# A minibinder against a bacterial CENP-V/GFA domain-containing protein

The starting design was a 90-residue minibinder that laid its second strand along a bacterial CENP-V/GFA domain-containing protein. All structures and outcomes here were predicted by computation, and none was measured in the laboratory.

Target sequence: MGSARYEGSCHCGRVAYEVEVDLDKTITCNCSYCQRRGSVLAFSPAQAFTLLKGEEALTEYRFNTQKIQHLFCESCGIESFARASLPDGTPMVAINARCLSGVEPAELQPTLYDGRSR

Starting binder: SVYSEKDLIRDFVKNATFMGFFESDNGIFLTVVIFNYKDGSKITYIFIEDKDGNFYLVVVREDKDGNQVEETSKFKKDKDGEWVVILPDQ

The two are predicted to dock like this:
């Protein structure tokens, strides 16, 4: 299995995008924010991500270092992706794989990242 | 000689087994880059940025038997915006 192109969206469909990600490389995080969100994350460079619609429907949340731009649909509340830059300035996206079309969440095998220990 | 953190991350984006970004409960931003090798060993690079703008690189080397060695380096930007290593206090 390798990288493939997927379409993703929030629940109501106002926010939609395409992204190339490798779903063999997914992760869940146990930090307090991720625990509440329940996302299964996959990561890609921003060049592999295209927002198709709904920029006007996105609401931003940032906390702590303010480095991660969490983006929610204002209508249905789903955070289908987030943005951040790596320390060298490379723009990246974190994708909620549960929001990708044609993806069965029960078949994802995410690795747990321990966000509480650091 | 001092190597650039920017050069290291740029090369890693192409070749890592895994790469992701996270924010911890302790208020730090992390970029984690993992290389897994065929012999079962791995190297984990953890780029850490705190709320005050201090930057740390933690390198964890794990051999095939699970023995780990960890090194930590602290960096900051100089007046020209270049990352430089901060030596420990003496």
């Amino acid at each position: 299995m390798g990288s493939a192109r997927y379409e993703g969206s929030c629940h109501c469909g106002r926010v939609a995008y395409e992204v190339e990600v490798d779903l063999d490389k997914t992760i869940t995080c146990n930090c307090s924010y991720c625990q509440r969100r329940g996302s299964v994350l996959a990561f890609s460079p921003a060049q592999a991500f295209t927002l198709l619609k709904g920029e006007e429907a996105l609401t931003e949340y940032r906390f702590n270092t303010q480095k991660i731009q969490h983006l929610f649909c204002e209508s249905c509340g789903i955070e289908s992706f987030a943005r951040a830059s790596l320390p060298d300035g490379t723009p990246m996206v974190a994708i909620n794989a549960r929001c990708l079309s044609g993806v069965e969440p029960a078949e994802l095998q995410p690795t747990l990242y321990d966000g509480r220990s650091r | 000689s001092v190597y650039s953190e920017k050069d290291l991350i740029r090369d890693f984006v192409k070749n890592a087994t895994f790469m992701g970004f996270f924010e911890s409960d302790n208020g730090i931003f992390l970029t984690v880059v993992i290389f897994n090798y065929k012999d079962g060993s791995k190297i984990t690079y953890i780029f850490i940025e705190d709320k005050d703008g201090n930057f740390y690189l933690v390198v964890v080397r794990e051999d095939k038997d699970g023995n780990q060695v960890e090194e930590t380096s602290k960096f900051k930007k100089d007046k020209d915006g270049e990352w430089v290593v901060i030596l420990p206090d003496q």

From that strand, binder Phe21 reached a hydrophobic patch including target Phe43, Ile68 and Met92, while binder Phe22 lay against target Ile27, Phe43 and Tyr113. The binder's helix rested on the target loop bearing Pro87 and Asp88, and binder Glu49 and Glu70 paired with target Lys67 and Arg118, respectively.

Each mutant was built from, and compared with, the best design so far, called the parent.

## Around target Arg118 and Tyr113

I48E was predicted to be strongly favorable for binding. On the binder's fourth strand, Ile48 had made no lasting contact with the target, whereas Glu48 formed a salt bridge with target Arg118. Another carboxylate beside this positive side chain probably explained the gain. This mutant became the parent.

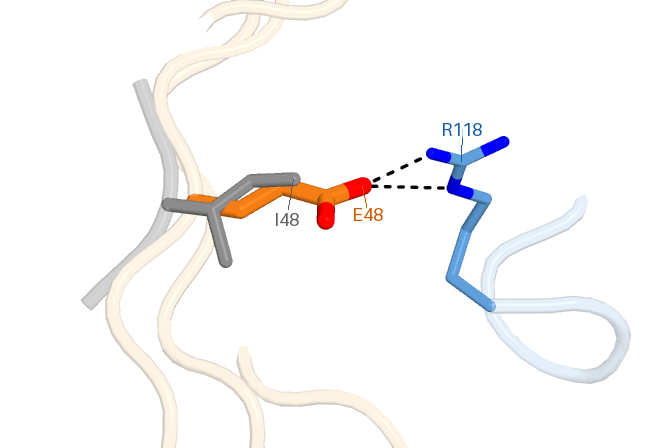
Binder replacement I48E near target Arg118, with the old side chain in gray, the new one in orange and the target in blue. Dashes in these pictures mark polar contacts in a single prediction; the text follows the consensus of the predictions, so the two can differ.

By the model's reckoning, the F22G and E70K mutant was a weaker binder than the parent. Binder Phe22 had covered target Ile27, Cys29, Phe43 and Tyr113, but glycine only grazed target Ile68. On the binder's sixth strand, Lys70 lost the salt bridge to target Arg118. Either the missing ring or the reversed charge could have been responsible.

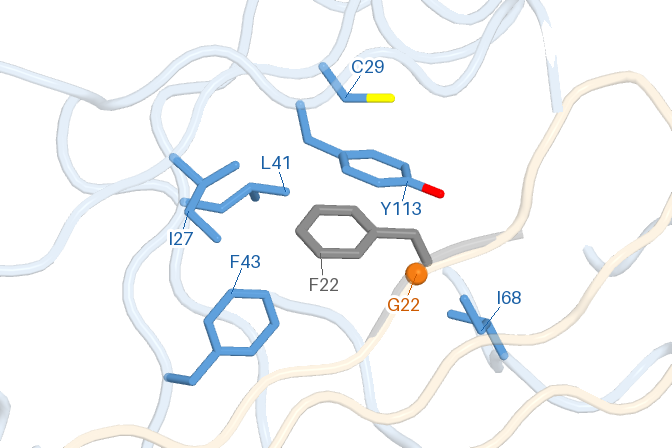
Binder replacement F22G among target Ile27, Cys29, Phe43 and Tyr113.

Together, K6Y and N26W made the binder's predicted hold on the target worse. In the binder's helix, Tyr6 touched target Pro87 as well as Asp88, although binder Glu5 lost Pro87. In a binder loop, Trp26 still leaned on target Arg118 but lacked the asparagine's hydrogen bond to its backbone. The added bulk apparently did not repay these losses.

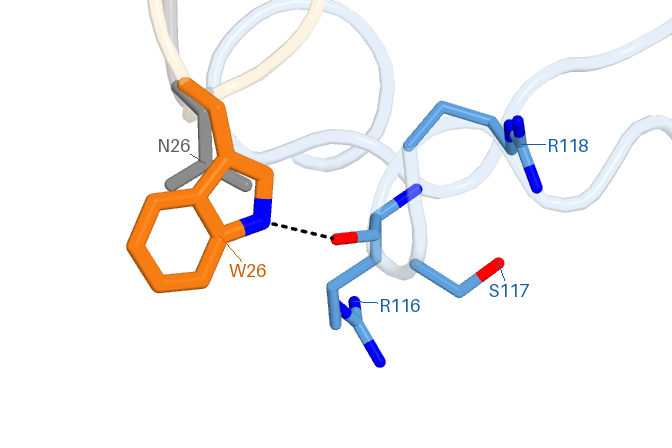
Binder replacement N26W beside target Arg116, Ser117 and Arg118.

## The binder's second strand

The computed outcome of E23R with E49N was a large loss of binding. Binder Glu23 had sat against target Phe63, Asn64 and Thr65, hydrogen bonding to the threonine's side chain and backbone, while binder Glu49 had paired with target Lys67. The mutant could not be placed reliably, so its contacts were unknown. Removing acids and adding arginine near a lysine-bearing loop plausibly spoiled the polar match.

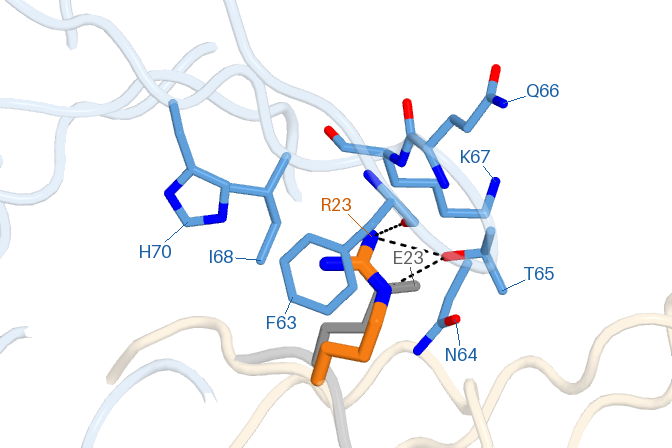
Binder replacement E23R near target Phe63, Asn64, Thr65 and Lys67.

In the F21R mutant, the modelled association with the target was far weaker than in the parent. Binder Phe21 had nestled among target Phe43, Ile68, Arg83, Ala84, Met92, Val93 and Ala94. Arginine lay against target Leu86 and Pro87 instead, and the binder shifted, losing contacts from its helix. This lone replacement suggested that the largely nonpolar patch needed the ring and could not accommodate a charge.

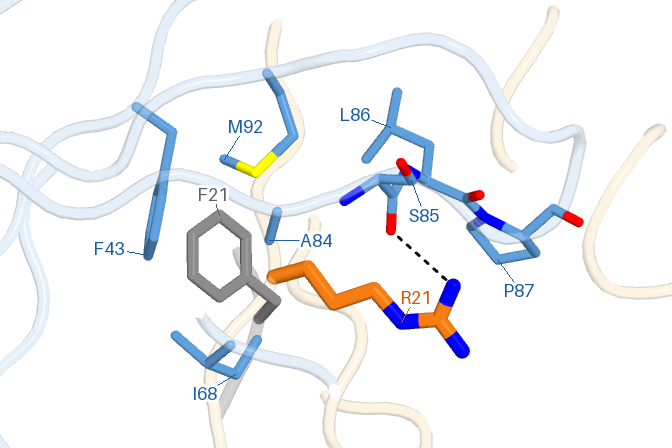
Binder replacement F21R with target Phe43, Ile68, Leu86, Pro87 and Met92.

F22L with T31Y was predicted to be strongly unfavorable for binding. Binder Leu22 kept target Cys29 and Tyr113 but no longer reached Ile27 or Phe43. On the binder's third strand, Tyr31 touched target Pro87 as threonine had, while nearby binder Phe29 lost target Ala84. Leucine may have been too small, but the setback exceeded that of the glycine-containing mutant, so the tyrosine may also have contributed.

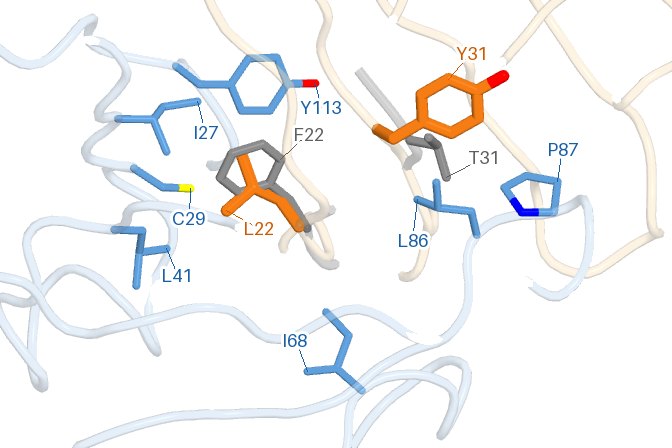
Binder replacements F22L and T31Y with target Ile27, Cys29, Pro87 and Tyr113.

The model rated the M19V and F21D mutant a much weaker binder than the parent. Binder Met19 had rested on target Leu86 and Met92, whereas valine merely brushed target Phe43. Binder Asp21 gave up the hydrophobic patch apart from a faint touch on target Ile68. As with arginine, a charge seemed ill suited there, though the shorter residue at position 19 may have added to the cost.

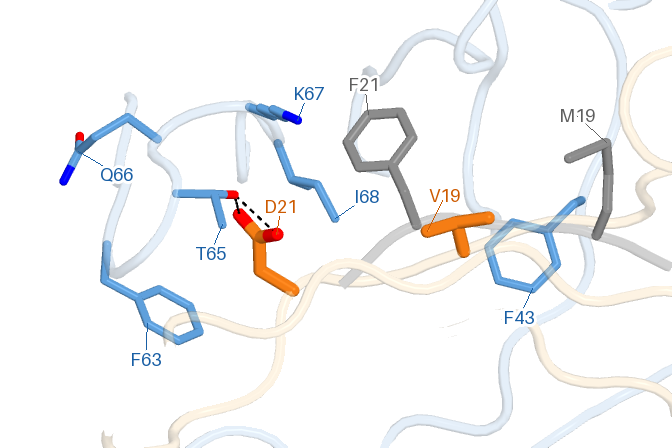
Binder replacements F21D and M19V near target Phe43, Phe63 and Ile68, with the old binder laid onto the new pose.

M19Y with F22V made the design bind worse in the prediction. Binder Tyr19 retained target Met92 but lost Leu86, and binder Val22 reached only target Cys29. Once more, a smaller side chain at position 22 covered less of the target, a likely part of the decline.

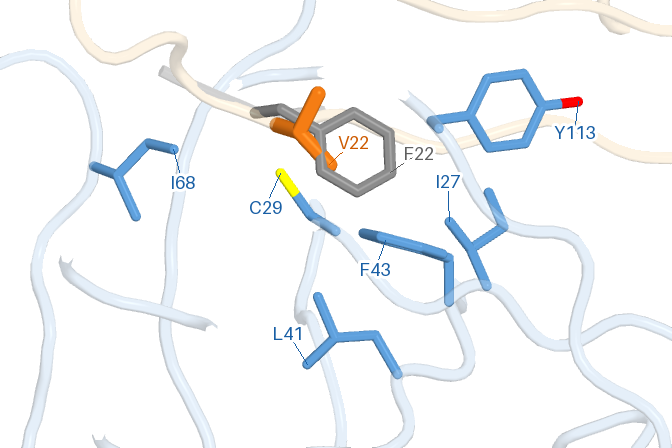
Binder replacement F22V among target Ile27, Cys29, Phe43 and Tyr113.

## The binder's sheet and the target's C-terminal end

The predicted result of F47M with E48D was a loss of binding. On the binder's fourth strand, Met47 met target Pro87 more fully than phenylalanine had, and binder Asp48 kept the salt bridge to target Arg118. These local contacts did not explain the result. The shorter acid may have tugged the binder slightly, since its helix lost contacts and its Phe22 left target Cys29.

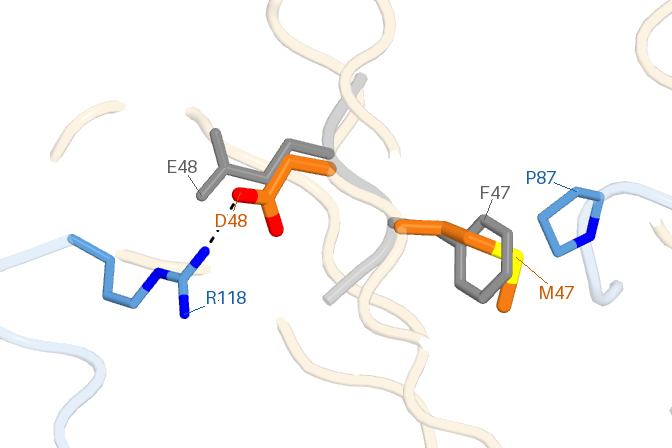
Binder replacements E48D and F47M with target Pro87 and Arg118.

In the E70Q mutant, the computed grip on the target was weaker than in the parent. Binder Glu70 had formed a salt bridge with target Arg118, but glutamine found no stable partner. Binder Leu30 and Val32 also slipped off target Arg118 and Tyr113, respectively. Because glutamine is about the same size as glutamate, the negative charge was probably what mattered.

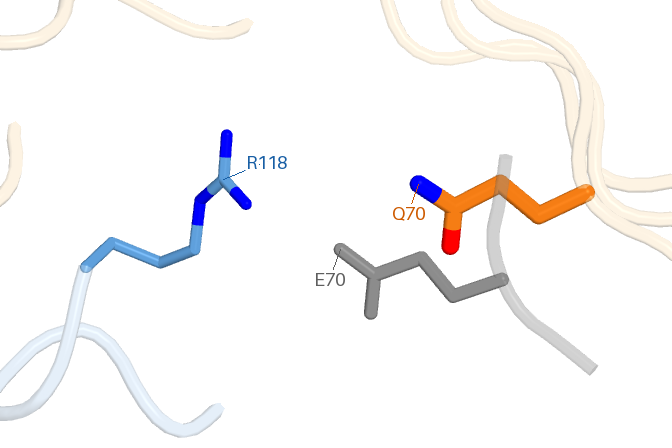
Binder replacement E70Q beside target Arg118.

I9Q with F21H was modelled as highly unfavorable for binding. Ile9 in the binder's helix had touched target Leu86, Pro87 and Asp88, and binder Phe21 had filled the hydrophobic patch. No trustworthy arrangement emerged for the mutant. Histidine is aromatic but smaller and more polar than phenylalanine, so the result fitted a need for nonpolar bulk, although the glutamine's share could not be separated.

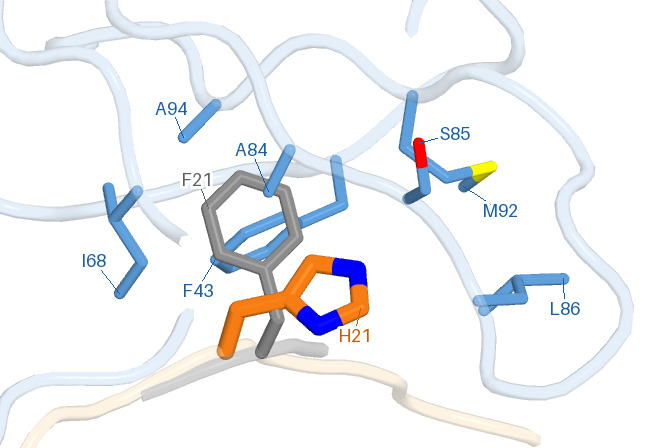
Binder replacement F21H among target Phe43, Ile68, Ala84, Met92 and Ala94.

By the model's reckoning, the I46V mutant was about as good a binder as the parent, which was retained. On the fourth strand, binder Ile46 had only skimmed target Tyr113 and Arg118, and valine still skimmed Tyr113. Trimming such a marginal contact presumably cost little.

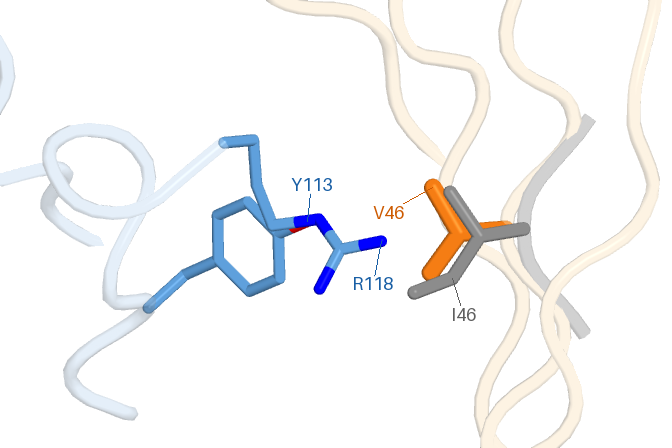
Binder replacement I46V near target Tyr113 and Arg118.

F18W with S24E made predicted binding worse. Both sat on the binder's second strand. Trp18 kept target Lys25, Ile27 and Phe43 and added a hydrogen bond to the Lys25 backbone. Binder Glu24 traded serine's hydrogen bond to the target Arg118 backbone for a salt bridge with that residue and a hydrogen bond to target Tyr113. However, binder Phe22 lost target Cys29 and binder Leu30 lost target Arg118, so the larger side chains may have made their contacts at their neighbors' expense.

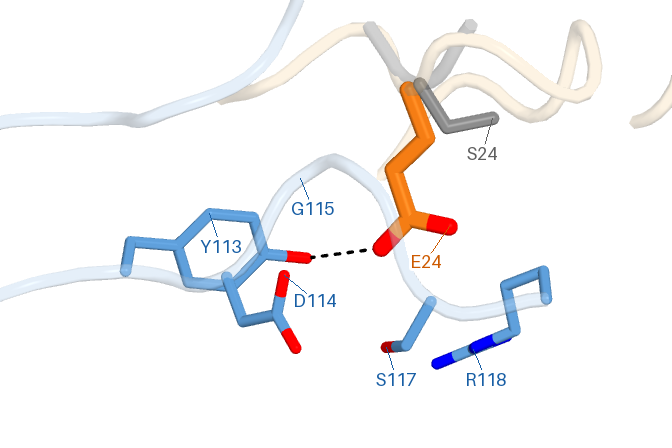
Binder replacement S24E with target Tyr113, Gly115 and Arg118.

## The target's loops and the rim of the interface

The computed outcome of E5L with V13L was a gain in binding. In the binder's helix, Glu5 had touched target Pro87, and leucine reached Asp88 as well. Binder Val13 had scarcely met target Leu86, whereas Leu13 rested on target Thr90. Better nonpolar packing, or removing an acid near target Asp88, could have helped. Both replacements passed into the new parent.

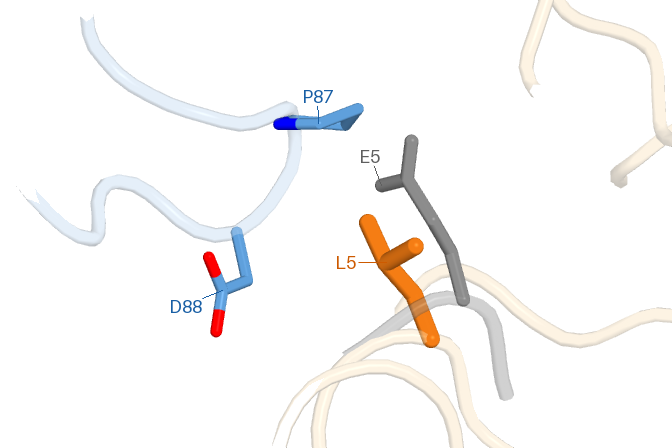
Binder replacement E5L beside target Pro87 and Asp88.

In the D25R and F29N mutant, predicted binding was weaker than in this parent. The binder's loop residue Asp25 had hydrogen bonded to the side chain and backbone of target Ser32, but arginine turned to the backbone of target Arg116. On the third strand, binder Asn29 kept target Thr65 and Lys67 but lost the ring's contacts with Ile68 and Ala84. Aspartate suits the start of a helix, where Ser32 sat, so either loss could have mattered.

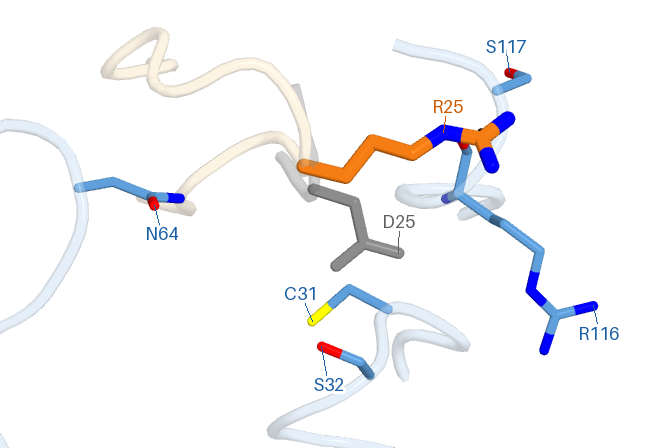
Binder replacement D25R with target Cys31, Ser32 and Arg116.

F18N with V33F was predicted to be favorable for binding. Binder Asn18 gave up the ring's packing against target Ile27 and Phe43, instead touching target Lys25 and hydrogen bonding to Thr111 and the Thr26 backbone. On the third strand, binder Phe33 just reached target Leu86, where valine had made no regular contact. The new hydrogen bonds offered a plausible explanation, but neither replacement was tried alone. Both were kept.

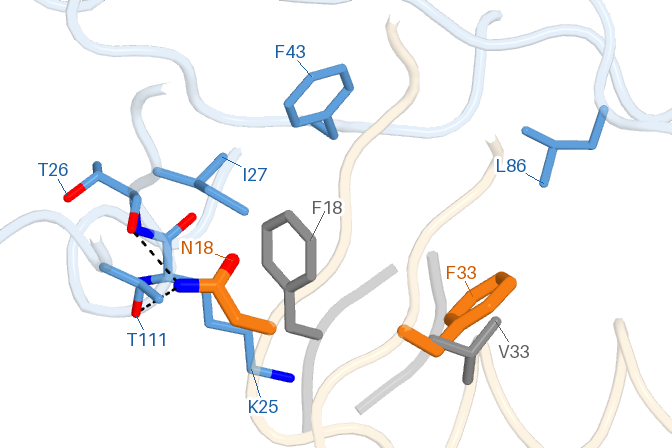
Binder replacements F18N and V33F with target Lys25, Thr26, Leu86 and Thr111.

## The whole interface

The best design carried E5L, V13L, F18N, V33F and I48E. It was predicted to bind far better than the start, with a confidently modelled interface.

Final binder: SVYSLKDLIRDFLKNATNMGFFESDNGIFLTVFIFNYKDGSKITYIFEEDKDGNFYLVVVREDKDGNQVEETSKFKKDKDGEWVVILPDQ

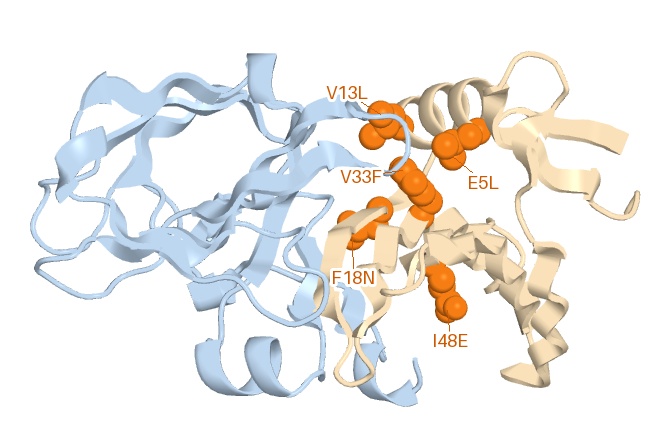
The final complex, with the target in pale blue, the binder in pale orange and side chains that differ from the start as orange spheres.

The predictions favored a binder with phenylalanines at positions 21 and 22, covering the nonpolar surface around target Phe43, and glutamates at 48 and 70, pairing with target Arg118. Single replacements supported binder Phe21, Glu48 and Glu70 most directly. Paired replacements pointed to leucines at binder positions 5 and 13, to Asn18 together with Phe33, and to preserving Met19, Phe29 and the polar contacts of Glu23, Asp25, Asn26 and Glu49. Binder position 46 tolerated valine.

The predictions disfavored polar or charged residues at binder position 21, smaller ones at 22 and loss of the acid at 70. They also argued against added bulk that won new contacts while loosening established ones.